# A nanobody against a bacterial cupin protein, edit by edit

The target was a bacterial (S)-ureidoglycine aminohydrolase cupin domain-containing protein, possibly a single domain of it: MIRSFDAWEPVLRHTLASPDKNRSGEVTTAVEALATEGDMEVGVWEHSVGVSTEVEVEEVFFVLSGRGTVTCDSGGRIDLAPGVVGLLPMGAQTTWTVTEPLRKVWITLS

The starting binder was a nanobody (VHH): QVQLVESGGGLVRTGGSLRLSCAASGSTSYLGAMKWYRQAPGLQREWIATIASDGRTSYASSVEGRFTGSRENEETVYLYLNNLEPEDTAVYYCEVLNLDEKRSYWGQGTQVTVSS

Backbone model:
Amino acid sequence: MIRSFDAWEPVLRHTLASPDKNRSGEVTTAVEALATEGDMEVGVWEHSVGVSTEVEVEEVFFVLSGRGTVTCDSGGRIDLAPGVVGLLPMGAQTTWTVTEPLRKVWITLS
Amino acid sequence: QVQLVESGGGLVRTGGSLRLSCAASGSTSYLGAMKWYRQAPGLQREWIATIASDGRTSYASSVEGRFTGSRENEETVYLYLNNLEPEDTAVYYCEVLNLDEKRSYWGQGTQVTVSS
């Protein structure tokens, strides 16, 4: 059966990003899964203004709102704005520099 | 920070049934769907079932109709294996993604052996 979810509807509860990822010290993040099909999982994620780091899983994301950049230690940069689609390979070591509160849809595979 | 423990494997005859369980412990606040995989000798690991946080299930075509997943609670799921065939012989693993850590956790696996 086909299904849909409103990626804007969830109100996410933020928590302070863990100290080892919180480069600027004040970043809060929130995450919620929306759906699963097979080994695919879909959800939403938010990141407050500030700088964080991450070791990524394989992911496709779609920016709903916000602005900033994500850079990878191995090279590459994505300028984040509404409508941007990004691809993150497994194990990418990234830095997220968010200048307007960011909300994205994400899709991962195990 | 998350530990998964599978149990319930064993030796069973063709046509038999087993119930596997997977229990998560540790930092369980941000777990995604709990998934079952299996790996037969010499083959790649195969996804077989997903039990979502809301209890919805999906199955690989190779096991659909014979295997049934269920969720006991946020940390524990079951996989009922029915009408087992020798081709179902494998180590069965559970896996979960911690959505905040962006890290998959795997159990050590439980052996299922189906004899003729």

The site spanned several target strands and loops, including the stretch from V31 to E41, an acidic patch of E54, E56 and E59, and the chain's end at S110. Residues are numbered sequentially along each chain, without an antibody numbering scheme. All structures and outcomes here were computed from predicted interfaces, and none was measured.

## The target's G38 loop and the binder's CDR3

The first variant combined K35M and S58G, and predicted binding was weaker than for the starting design. Binder K35 had hydrogen-bonded to the target's D39 backbone and to S110, and binder S58 to the target's G38 backbone. Neither methionine nor glycine offers an equivalent side-chain donor, a plausible cost, although the variant could not be placed reliably.

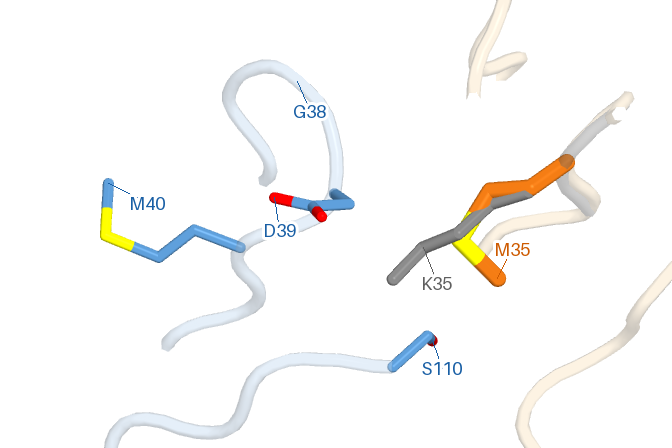
K35M laid onto the earlier pose near target G38, D39, M40 and S110, with the old side chain gray, the new one orange and target residues blue. These views use one predicted model apiece and draw its polar contacts as dashes; the text follows the consensus of the predictions, so the two can differ.

D100G, in CDR3, scored below the starting design. The aspartate had only grazed target K21, T29 and V31, so lost contacts explain little. Glycine may have loosened the loop, but the variant's position was too uncertain to tell.

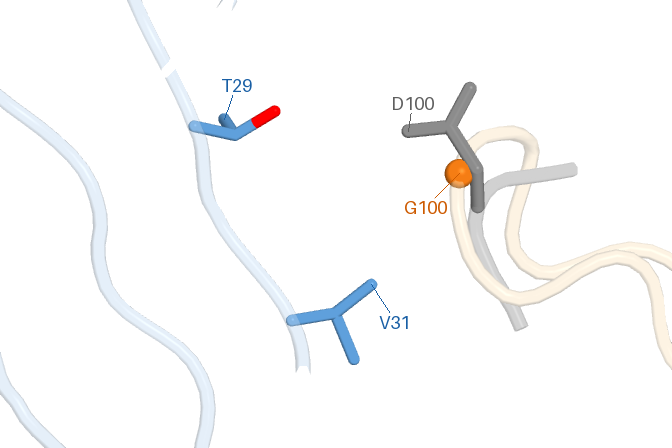
D100G beside target T29 and V31.

## CDR2 and the target's N-terminus

With R56W, in CDR2, predicted binding became much stronger, and this variant became the best design so far. The arginine had lain against target R3, putting like charges together. Tryptophan rested against both M1 and R3 of the target, probably relieving the repulsion while supplying a broad contact surface. Elsewhere, binder Y37 gained a hydrogen bond to target S110 as binder E95 lost its own.

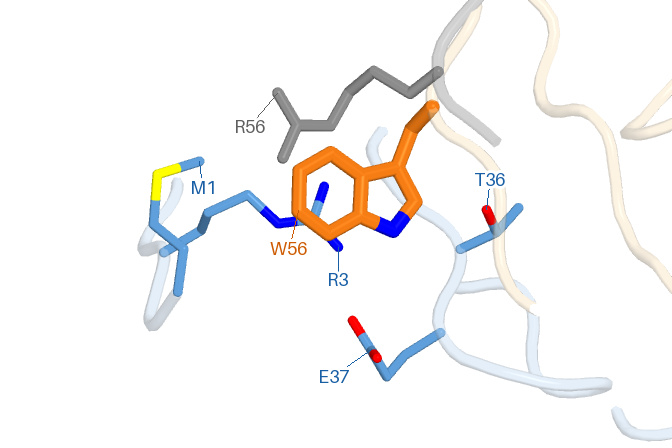
R56W with target M1, R3, T36 and E37.

Adding Y30F, T50R, S58R and L97M made the design far less likely to bind, by the model. Binder T50 and S58 had both hydrogen-bonded to the target's G38 backbone, where long arginines may not fit. Binder Y30 had leaned on target V31, and binder L97 had brushed target V57 and T108. No dependable arrangement emerged, and no single edit can be blamed.

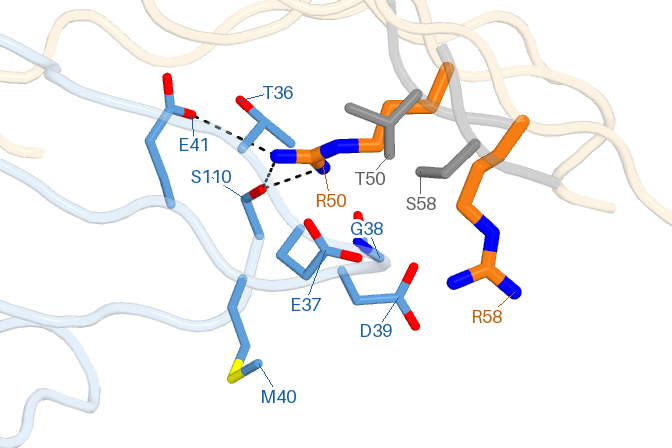
T50R and S58R near target T36 through E41 and S110.

## From the acidic patch across to CDR2

Y30K in CDR1 and K102R in CDR3 were together expected to reduce affinity relative to the R56W design. Binder K30 replaced the tyrosine's packing against target V31 with a hydrogen bond to that residue's backbone. Binder R102 kept the lysine's salt bridges to target E56 and E59, and remained near the like-charged target K104. Binder E95 also regained its bond to target S110, so the contacts do not clearly explain the decline.

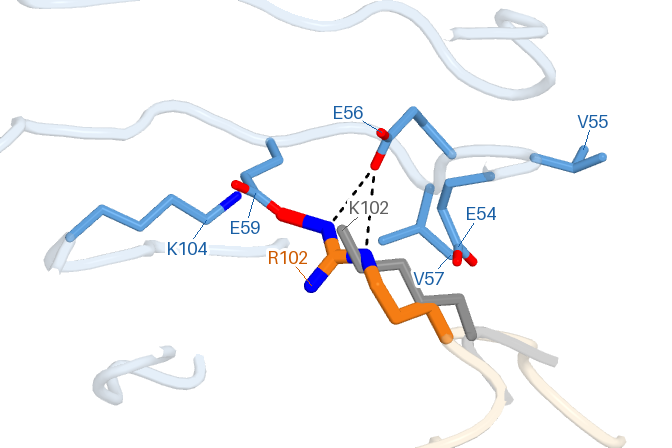
K102R among target E54, E56, E59 and K104.

W56I scored below the best design so far. Where tryptophan had covered target M1 and R3, isoleucine scarcely reached R3. Both side chains are uncharged, which suggests that the large ring contributed something beyond the removal of a positive charge.

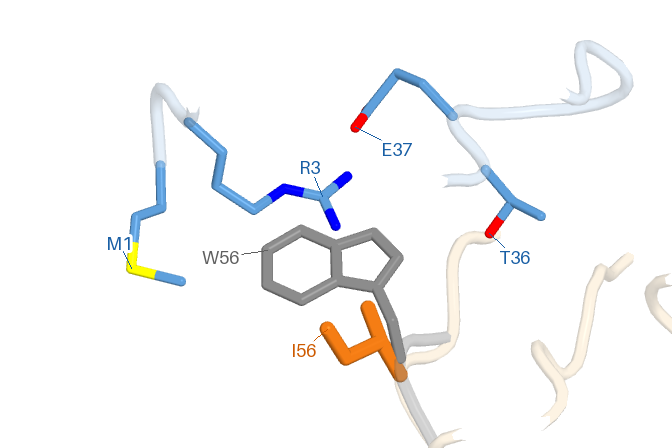
W56I with target M1, R3, T36 and E37.

Pairing S58H with E95A made predicted binding much weaker. Binder S58 had supplied a hydrogen bond to the target's G38 backbone, whereas binder E95 had only lightly touched target S110. That makes the bulky histidine the likelier cause, though the complex was too poorly defined to confirm it.

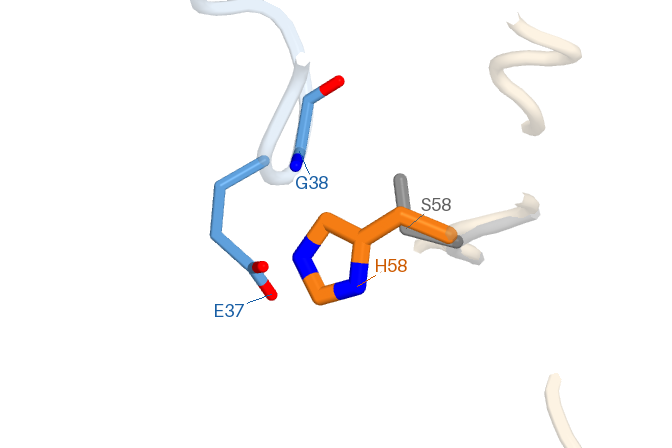
S58H laid onto the earlier pose beside target E37 and G38.

## CDR3 and the target's C-terminus

The variant with Y30K, T57P, K102R and S104R scored above the R56W design, and all four edits were carried forward. Binder S104 had made no lasting contact, but arginine reached the target's tail, hydrogen-bonding to T108, S110 and the L109 backbone. Binder R102 added a salt bridge to target E54, and binder K30 again bonded to the target's V31 backbone.

Y30K and K102R had lowered the score as a pair, so the improvement depended on adding T57P, S104R or both. The new contacts point to the arginine, whose long side chain is rich in hydrogen-bond donors. Binder P57 had no consistent partner on the target, but it may have stiffened CDR2.

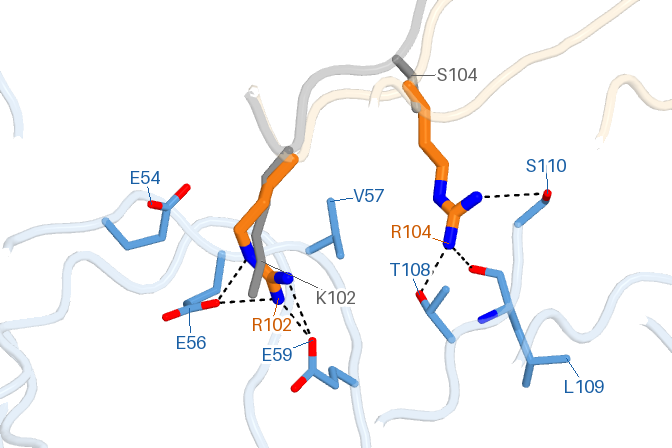
K102R and S104R with target E54, E56, E59 and T108 through S110.

A52G and D100I were expected to enhance affinity, and both joined the best design so far. Glycine gave up most of the alanine's contact with target T36. Binder D100 by now had a backbone hydrogen bond to target K21, which isoleucine preserved. Binder K30 gained a salt bridge to target E32, while binder R102 lost its bridge to target E54. These exchanges do not readily explain the gain, though branched isoleucine might restrain CDR3 in a way that the earlier D100G could not.

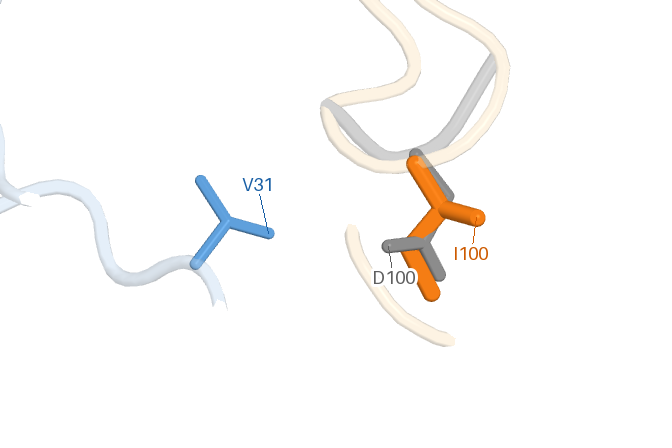
D100I beside target V31.

Predicted binding fell sharply with S53R, D54N, W56Y and R104G. Binder G104 lost the arginine's hydrogen bonds to the target's tail and merely skimmed target V57. In the binder's CDR2, Y56 still lay against target R3, R53 settled against target A33, and N54 lost a faint contact with target L34. Losing the tail contacts seems the largest cost, although it was not tested separately.

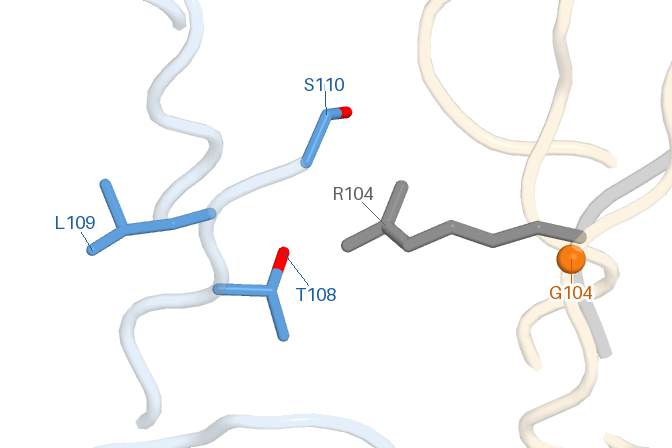
R104G with target T108, L109 and S110.

## CDR1 and CDR3 over the target's strands

G32R with L97F scored far below the best design so far and gave no trustworthy placement. Both original binder residues had sat just within reach of target E41, and the leucine also near target V57 and T108. Light contact need not mean spare room, and the larger side chains may have crowded the interface.

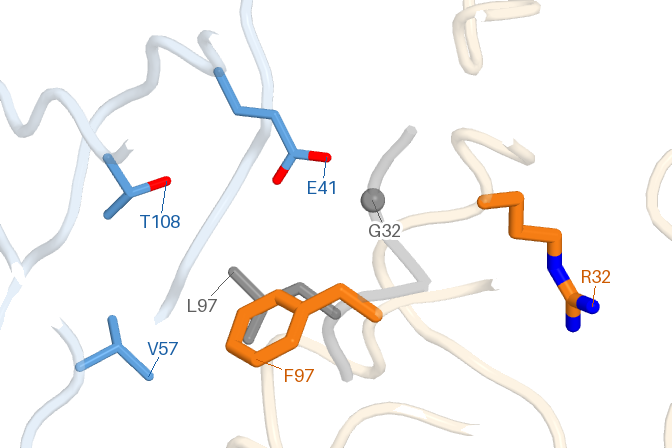
L97F and G32R near target E41, V57 and T108.

The model judged the combination of K35R, S58L, I100M and R104S much less likely to bind. Every edited position had been hydrogen-bonded to the target: binder K35 to target D39 and S110, binder S58 to target G38, the backbone of binder I100 to target K21, and binder R104 to the tail. Disturbing several anchors at once may be why the binder found no clear position.

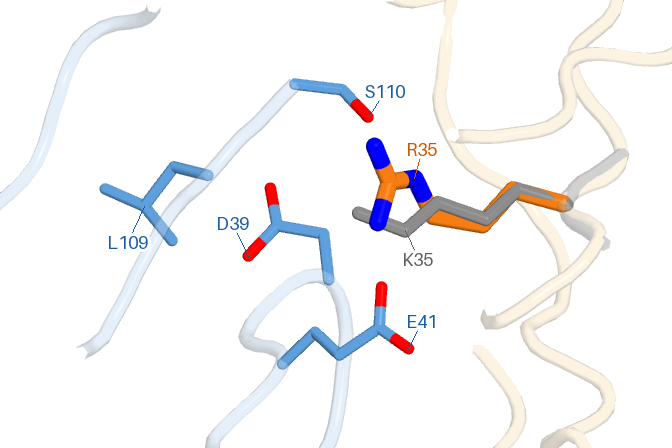
K35R laid onto the earlier pose near target D39, E41, L109 and S110.

K30R, S53M, S58T and R102Y were expected to reduce affinity greatly. Neutral tyrosine cannot reproduce the salt bridges from binder R102 to target E56 and E59. The other edits altered residues that had met target V31, E32, A33 and G38, and without a reliable structure their shares of the loss remained unknown.

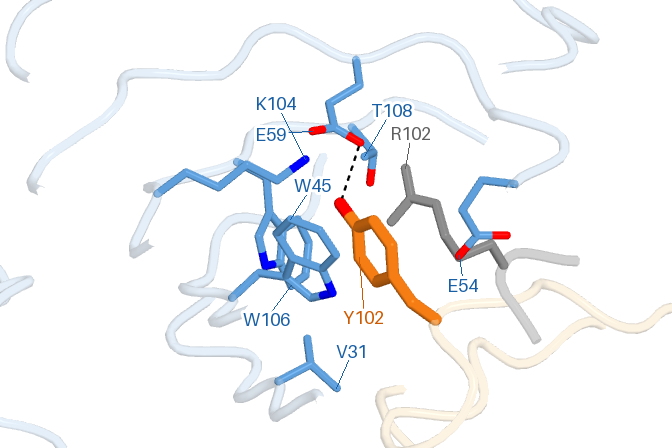
R102Y among target W45, E54, E59, K104 and W106.

For A33G with R102H, predicted binding was much weaker. Histidine stayed against target E54 and hydrogen-bonded to target E56, but the salt bridges disappeared, as expected for a shorter, mostly neutral side chain. Binder G33 kept the backbone bond to target E41 and added another to target T36. Binder K35 traded its hydrogen bonds to target D39 and S110 for a salt bridge to target E41. The new contacts apparently did not repay those lost.

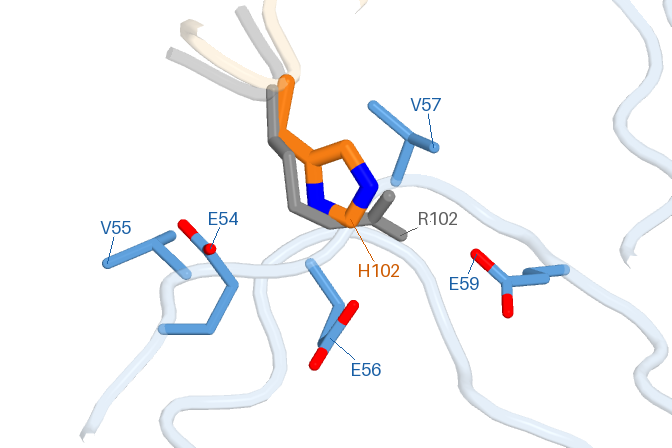
R102H with target E54 through V57 and E59.

The single edit L99R scored far below the best design so far. The leucine had nestled against target V31, A33 and W106, a hydrophobic patch. The variant could not be positioned with confidence, probably because this surface offers little compensation for burying a charge.

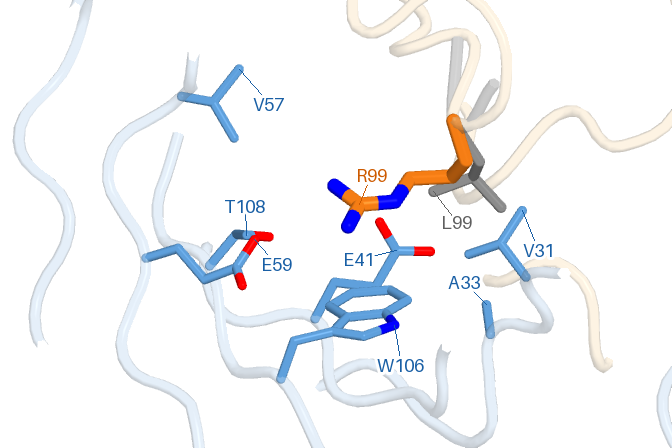
L99R near target V31, A33, E41 and W106.

## CDR2 around target T36 and G38

Together, G52L, S58T, R102K and R104H weakened predicted binding. Binder L52 gained contact with target L34, and binder K102 retained the salt bridges to target E56 and E59. However, binder T58 lacked the serine's bond to target G38, and binder H104 rested on target V57 instead of bonding to the tail. Those lost hydrogen bonds plausibly outweighed the added packing.

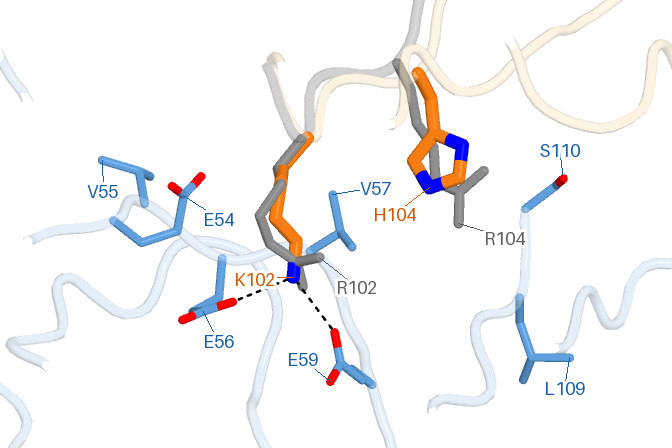
R102K and R104H with target E54 through V57, E59, L109 and S110.

S58H on its own made binding far less likely, by the model. Histidine gave up the bond to the target's G38 backbone and instead pressed against and hydrogen-bonded to target T36. Binder W56 lost its packing against target R3, as did binder L99 against target A33. Serine thus appeared to offer the size and donor group that this loop accommodates, consistent with the decline of every variant that replaced it.

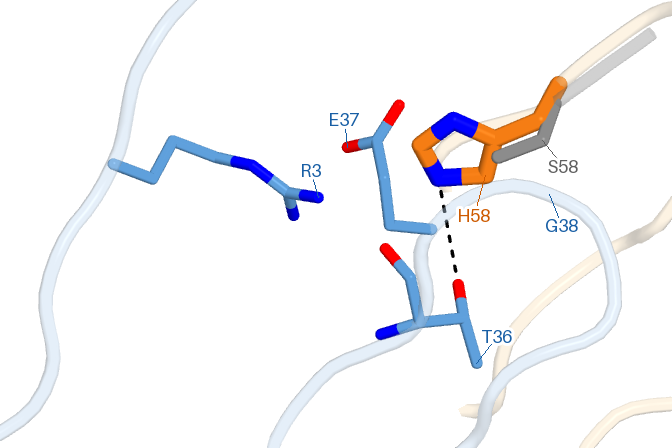
S58H with target R3, T36, E37 and G38.

A large loss of affinity was expected from G52Y. Glycine had hardly met target T36, whereas tyrosine lay against target F5, A35 and T36 and bonded to the T36 backbone. The binder shifted, however, and its K30, A33 and K35 lost hydrogen bonds to target V31, E41 and D39, respectively. Although binder K35 found new partners in target T36 and G38, making room for the ring seems to have cost more than it brought.

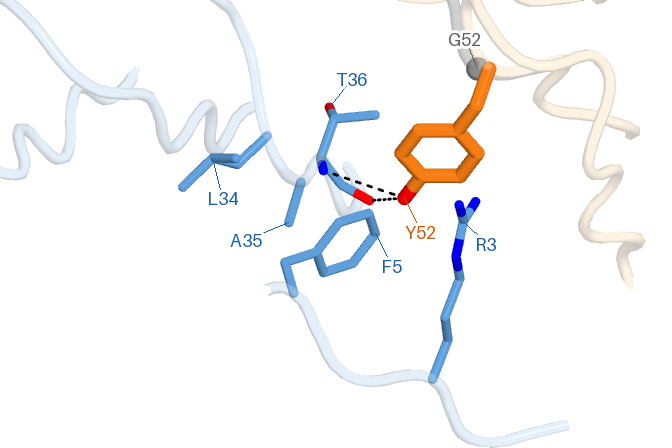
G52Y with the old binder laid onto the new pose, near target R3, F5, L34, A35 and T36.

## The interface as a whole

The best design overall came from the A52G and D100I variant and carried Y30K, A52G, R56W, T57P, D100I, K102R and S104R. It scored far above the start, and its interface was predicted with confidence.

Its sequence was: QVQLVESGGGLVRTGGSLRLSCAASGSTSKLGAMKWYRQAPGLQREWIATIGSDGWPSYASSVEGRFTGSRENEETVYLYLNNLEPEDTAVYYCEVLNLIERRRYWGQGTQVTVSS

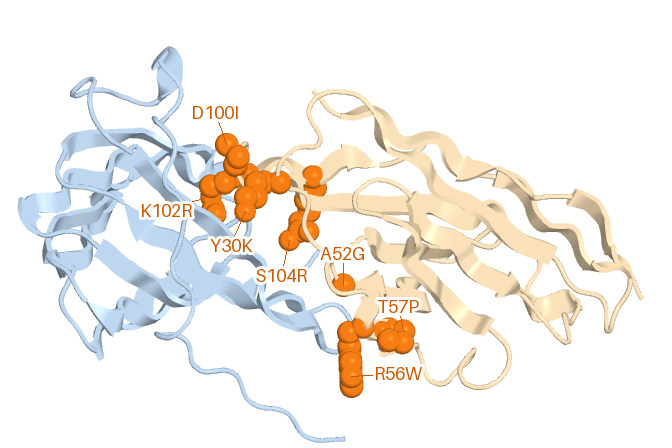
The whole final complex, with the target pale blue, the binder pale orange and side chains that differ from the start as orange spheres.

The predictions favored a binder with leucine at 99 on the target's hydrophobic V31, A33 and W106, and a broad, neutral tryptophan at 56 against target R3. They favored arginine or lysine at binder position 102, facing target E56 and E59, and arginine at 104, reaching the target's tail, though both preferences rest on combined edits. Around target G38, D39 and S110, the modelled interface relied on hydrogen bonds from binder K35, Y37, T50, S58 and E95, with binder W47 covering the loop.

The clearest things to avoid, by these predictions, were arginine at binder position 99, a bulky ring at 52 or 58, a smaller aliphatic side chain at 56, and glycine at 100. New contacts tended to be a poor trade when they displaced existing hydrogen bonds to the target's backbone.